Biochemist: The target is a bacterial Pvc16 N-terminal domain-containing protein: MANYRAIAATSTALAGLLRDRYPRDEFGAGLDISLYQARDFESPMQDGFSIYLFRVAVNGAMRNLTLRRSPDGRRYRPSLPLDLHYMITPWAQDSERQQRMLGWVMRLMEDTSVLSAGHLNHYMPETDTFGAQEGIEVVCDPLSLNDYLTLWDRLRRLPSSATYALRMVLIDSDVSVDDGTAVQSRRFEVHEALT

The starting nanobody, numbered sequentially along its chain, is: EVQLVESGGGLVKPGGSLRLSCAASGFTFSDSTMAWFRQAPGKEREFVSKIFSWGQKKYADSVKGRFTISRDNAKNSLYLQMNSLRAEDTAVYYCARLELTPGEEEKIWGQGTLVTVSS

Structural biologist: All the structures, and every verdict on whether binding rises, falls or holds, are computed rather than measured.

Biochemist: What does K50->W + Y59->F do in the nanobody's CDR2?

Structural biologist: K50 hydrogen-bonds to the target backbone at N121, H122 and M124, while Y59 only grazes target P125. Predicted affinity decreases sharply, and the mutant cannot be placed reliably. Tryptophan probably cannot replace lysine's hydrogen bonds, though the edits are not tested separately.

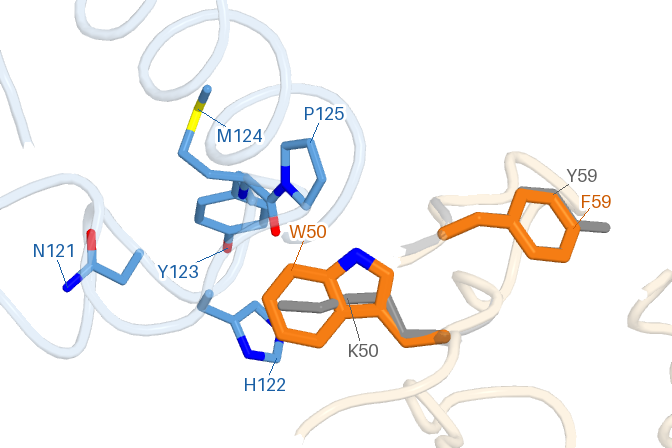
K50->W + Y59->F laid onto the earlier pose, with old side chains gray, new ones orange and target N121 to P125 blue. In every panel, a dashed line is a polar contact in that particular model; the text counts only contacts that most of the models share.

Biochemist: And K58->F, in the same loop?

Structural biologist: K58 rests against target P125. Predicted affinity increases, so this mutant becomes the reference on which edits are made. Phenylalanine covers target Y123 and M124 as well as P125, and a flat ring likely suits that fairly nonpolar patch better than a flexible, charged chain.

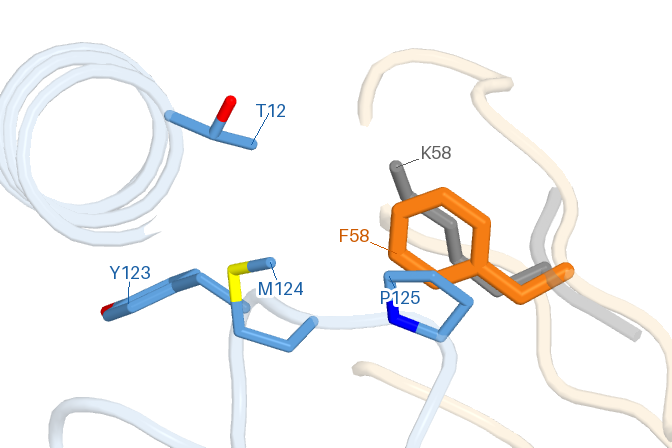
K58->F beside target Y123, M124 and P125.

Biochemist: What about F58->Y + E104->L?

Structural biologist: F58 lies on that patch, and E104 in CDR3 brushes target S116 and H119. Predicted affinity is about the same, and the reference stays. Tyrosine hydrogen-bonds to the backbone of target Y123 and still meets M124 and P125, while leucine remains peripheral. The added bond brings no evident net gain here.

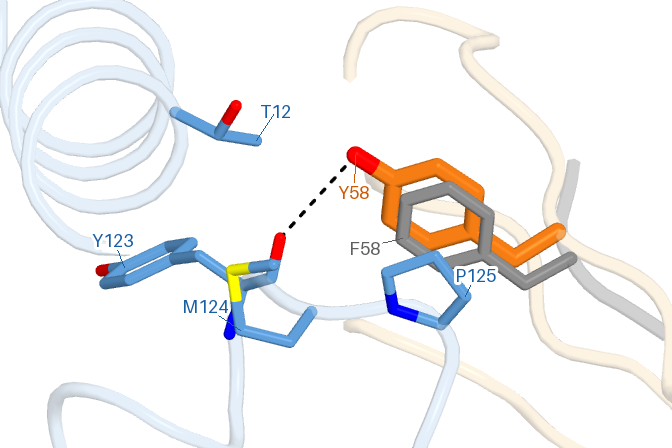
F58->Y with target Y123, M124 and P125.

Biochemist: How does S53->W fare in CDR2?

Structural biologist: S53 has no lasting contact with the target. The edit is predicted to be harmless, without a gain, and is not kept. Tryptophan touches target R19, Y22 and R24 and hydrogen-bonds to D20, while binder D31 gains a salt bridge to target R24. These added contacts do not explain the unchanged result.

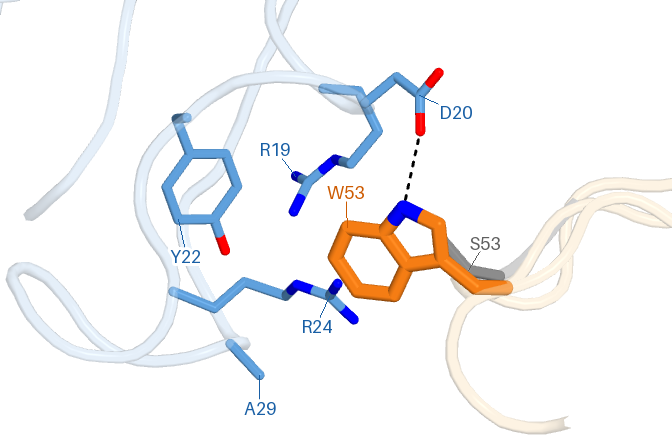
S53->W near target R19, D20, Y22 and R24.

Biochemist: And next door, W54->E?

Structural biologist: W54 lies against R19, D20 and Y123 in the target's helices. This edit is predicted to weaken binding greatly. No dependable pose emerges, but glutamate presumably gives up the ring's broad surface while bringing a negative charge near target D20.

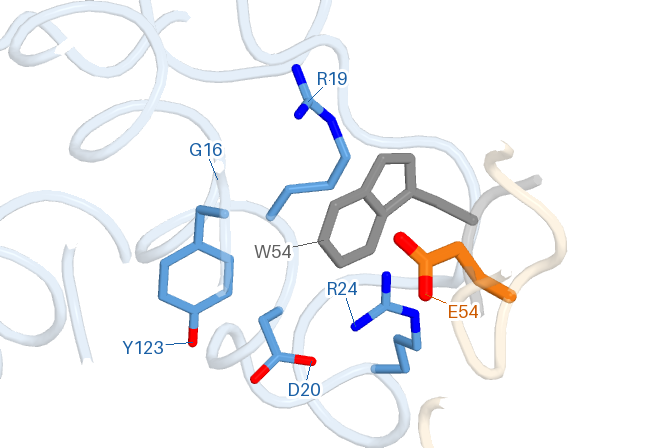
W54->E with target R19, D20 and Y123.

Biochemist: What happens with W54->Y + L100->K?

Structural biologist: W54 has those same partners, and L100 in CDR3 sits against target H119, H122 and Y123. Predicted affinity is far lower, again without a trustworthy pose. The smaller ring, the new charge among the target's aromatic residues, or both could be responsible.

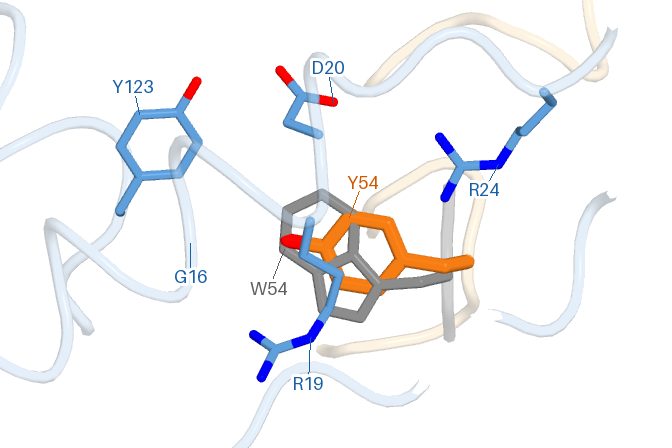
W54->Y near target R19, D20 and Y123.

Biochemist: How about L98->H + E105->Y, both in CDR3?

Structural biologist: L98 scarcely reaches target H122, whereas E105 leans on it and hydrogen-bonds to it. The pair is predicted to be very harmful. Histidine now contacts target H122, and tyrosine meets target H119 instead. Binder K50 loses its bonds to target N121 and M124, and binder L100 leaves target H119, suggesting that the network around H122 is disturbed.

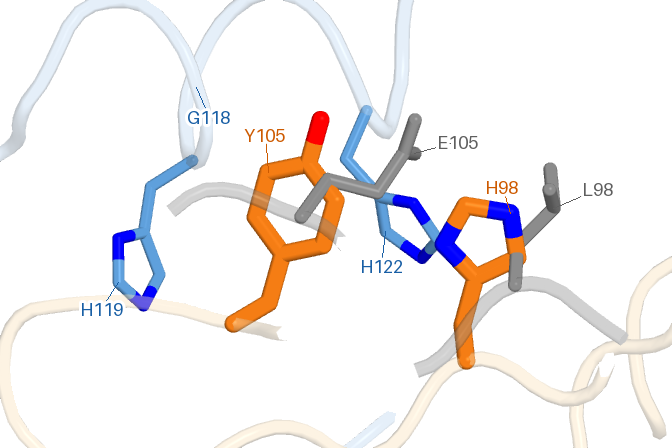
L98->H + E105->Y with target G118, H119 and H122.

Biochemist: What does L100->Q do alone?

Structural biologist: The leucine nestles among target H119, H122 and Y123. Predicted affinity decreases steeply. Glutamine still touches both histidines and hydrogen-bonds to Y123, but the pose shifts. Binder F47 gains contact with target E126, while the backbone of binder T101 loses its bond to target H119. I infer that this spot favors a nonpolar side chain of leucine's shape.

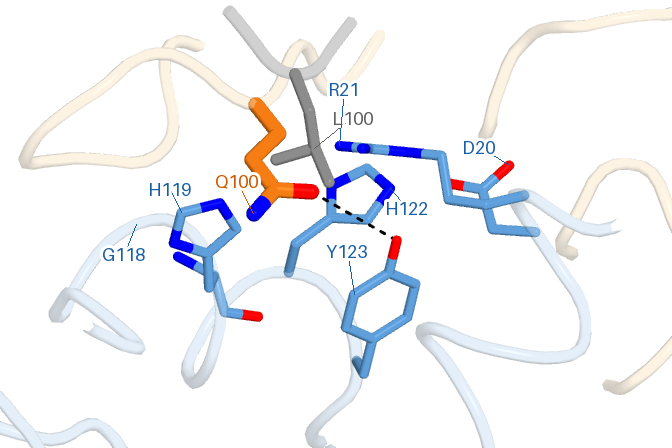
L100->Q among target H119, H122 and Y123.

Biochemist: And F52->L + F58->I in CDR2?

Structural biologist: F52 contacts target H122 and Y123, and F58 spans target Y123 to P125. The mutant's predicted affinity is much lower. Leucine hardly reaches its partners, isoleucine retains only P125, and binder F47 loses target T127. Hydrophobic character alone seems insufficient without the rings' reach, though I cannot divide the loss between the edits.

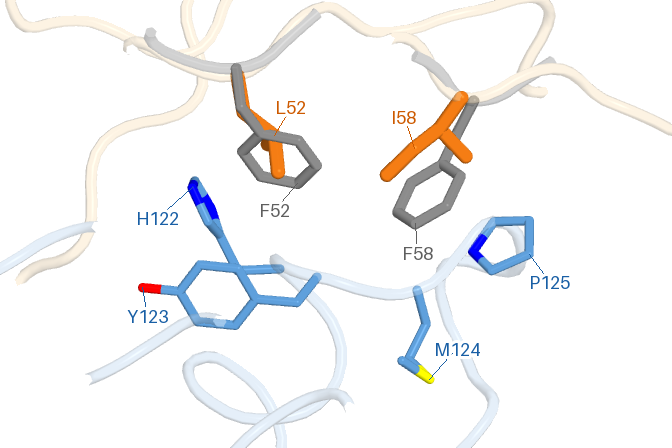
F52->L + F58->I beside target H122 to P125.

Biochemist: What about L98->F?

Structural biologist: L98 makes only glancing contact with target H122. The edit is predicted to weaken binding. Phenylalanine presses against H122, but binder K50 loses its bonds to target N121 and M124, and binder F47 leaves target T127. The mutant carrying H98 loses those same bonds, so a ring here may crowd the site.

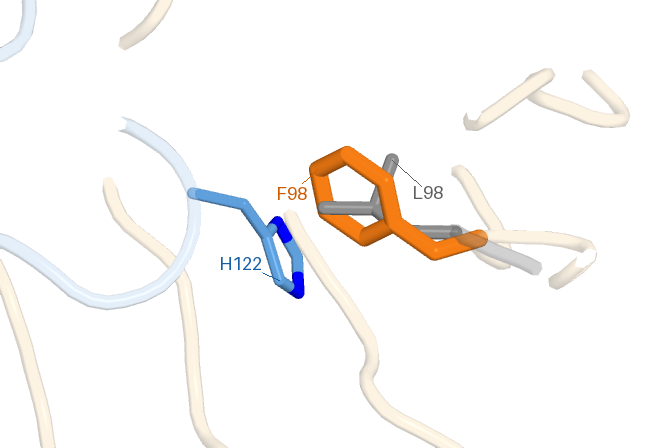
L98->F by target H122, with the old binder laid onto the new pose.

Biochemist: How does G103->K + E104->D fare in CDR3?

Structural biologist: The backbone of G103 hydrogen-bonds to target S116, and E104 skims target S116 and H119. Predicted affinity is higher, and both edits join F58 in the reference. Lysine keeps the backbone bond, while aspartate lightly touches target S116, G118 and H119. Such similar contacts leave the gain unexplained.

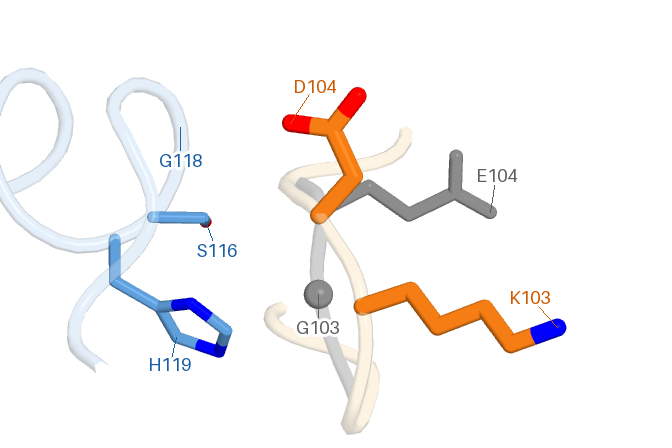
G103->K + E104->D with target S116, G118 and H119.

Biochemist: What comes of L100->H + E105->Q?

Structural biologist: L100 contacts target H119, H122 and Y123, and in this reference E105 touches target G118 and H122, hydrogen-bonding to the latter. Together the edits are predicted to be severely harmful. Histidine bonds to target R21 but loses Y123, glutamine keeps only the hydrogen bond to target H122, and binder K103 loses its bond to target S116. A poorer fit of CDR3 is plausible, from either edit or both.

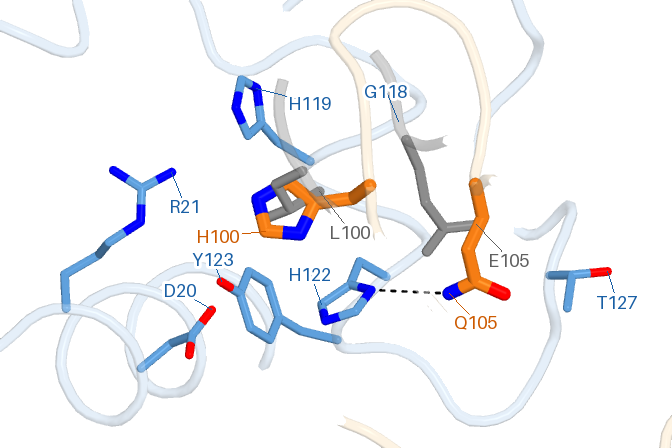
L100->H + E105->Q near target R21, G118, H119, H122 and Y123.

Biochemist: And F58->R + P102->G?

Structural biologist: Here F58 rests on target M124 and P125, while P102 in CDR3 just brushes target H119. Predicted affinity decreases. Arginine bonds to the backbone of target Y123 and keeps P125, but loses M124. Glycine takes over from binder T101 in making a backbone bond to target H119, and binder framework residues F37 and F47 gain contacts. Losing the ring or proline's stiffness may outweigh those gains.

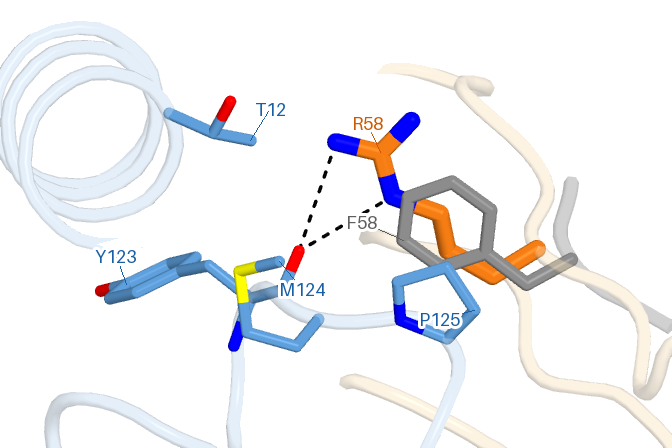
F58->R beside target Y123, M124 and P125.

Biochemist: What does W54->K do?

Structural biologist: The tryptophan bridges target R19, D20 and Y123. Predicted affinity is far lower, and no reliable placement emerges. Since either charge fares badly here, the large aromatic surface is probably what matters.

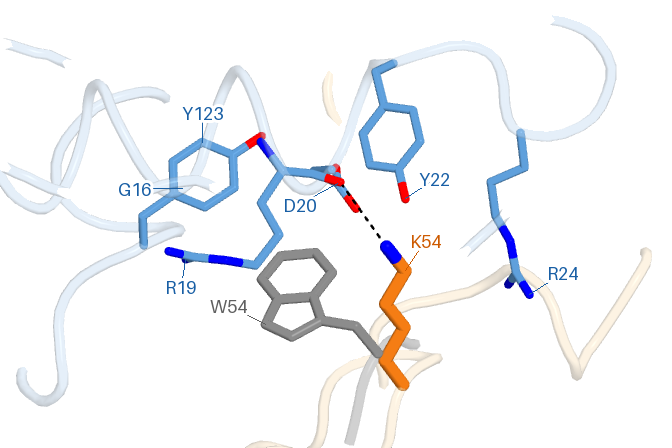
W54->K with target R19, D20, R24 and Y123.

Biochemist: How about K103->A?

Structural biologist: K103 bonds to target S116 through its own backbone. Predicted affinity is essentially unchanged, and the reference keeps lysine. Alanine makes the same bond, though binder D61 now lies near the like-charged target E126. The lysine side chain therefore seems unnecessary for the earlier gain, which could reflect replacing glycine, introducing D104, or both.

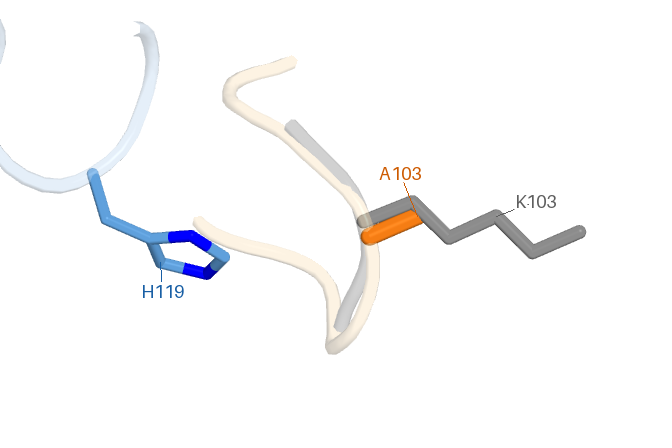
K103->A near target H119.

Biochemist: What happens with S53->K + F58->Y?

Structural biologist: S53 has no steady partner, and F58 lies over target M124 and P125. The pair is predicted to strengthen binding and enters the reference. Lysine rests against target D20, forming a salt bridge and a hydrogen bond to its backbone, despite the positive target R24 nearby. Tyrosine keeps the ring contacts and bonds to the backbone of target Y123. The earlier Y58 mutant's neutral result hints that lysine contributes, but neither edit is isolated.

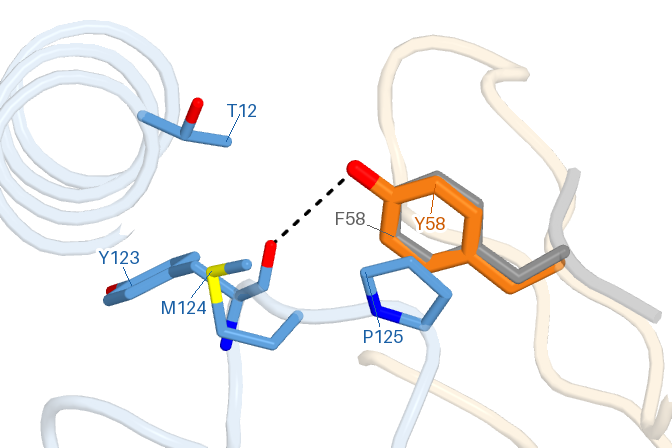
F58->Y against target Y123, M124 and P125.

Biochemist: And Y58->K?

Structural biologist: Y58 covers target M124 and P125 and bonds to the backbone of Y123. Predicted affinity is lower, so tyrosine stays. Lysine touches only target P125, which binder F47 now also meets. This mirrors K58->F and supports a preference for a ring here.

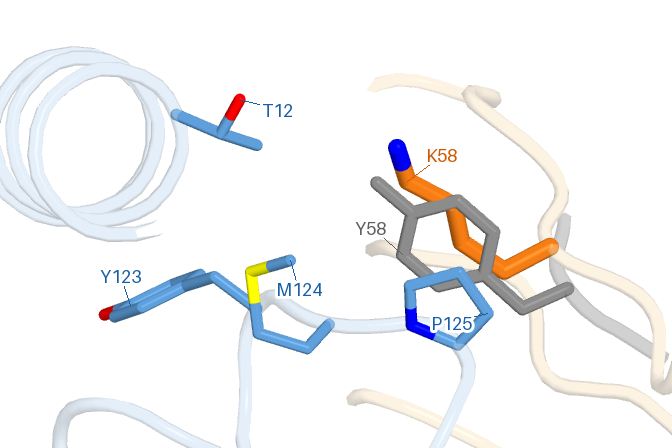
Y58->K beside target Y123, M124 and P125.

Biochemist: Which design ranks best overall?

Structural biologist: The one carrying S53->K + K58->Y + G103->K + E104->D. Its predicted affinity is far higher than the starting design's, and its interface is modelled with confidence. Its sequence is: EVQLVESGGGLVKPGGSLRLSCAASGFTFSDSTMAWFRQAPGKEREFVSKIFKWGQKYYADSVKGRFTISRDNAKNSLYLQMNSLRAEDTAVYYCARLELTPKDEEKIWGQGTLVTVSS

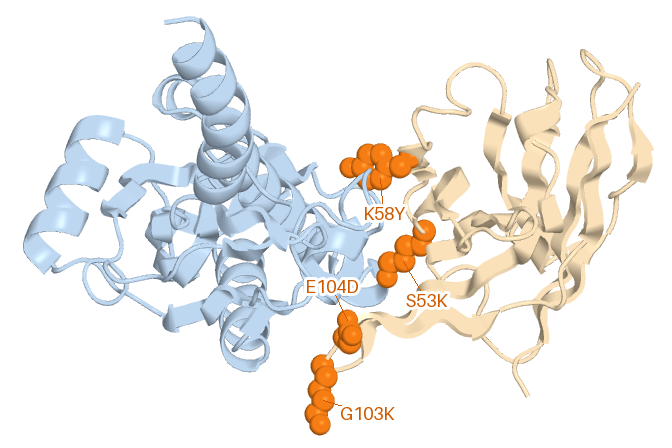
The whole final complex, with the target pale blue, the binder pale orange and side chains that differ from the start as orange spheres.

Biochemist: So what does this target want from a binder?

Structural biologist: The predictions favor aromatic and nonpolar side chains along target H119 to P125, supported by well-placed hydrogen bonds. On the binder, single edits give the clearest case for tryptophan at 54, which also reaches target R19 and D20, a ring at 58, and leucine at 100. Binder K50, which bonds to the target backbone, and F52 and E105, which engage target H122, also look worth keeping, though that evidence comes from paired edits. Binder T33 and F47 contact target H122 and T127 respectively, but are untested.

Lysine at binder position 53, facing target D20, is favored together with Y58. Positions 101 and 103 bond through their backbones, and 103 accepts lysine or alanine alongside D104. The predictions disfavor charge at 54, polar residues at 100, nonaromatic residues at 58 and rings at 98. They also give little reason to add contacts for their own sake, especially where existing hydrogen bonds are lost in exchange.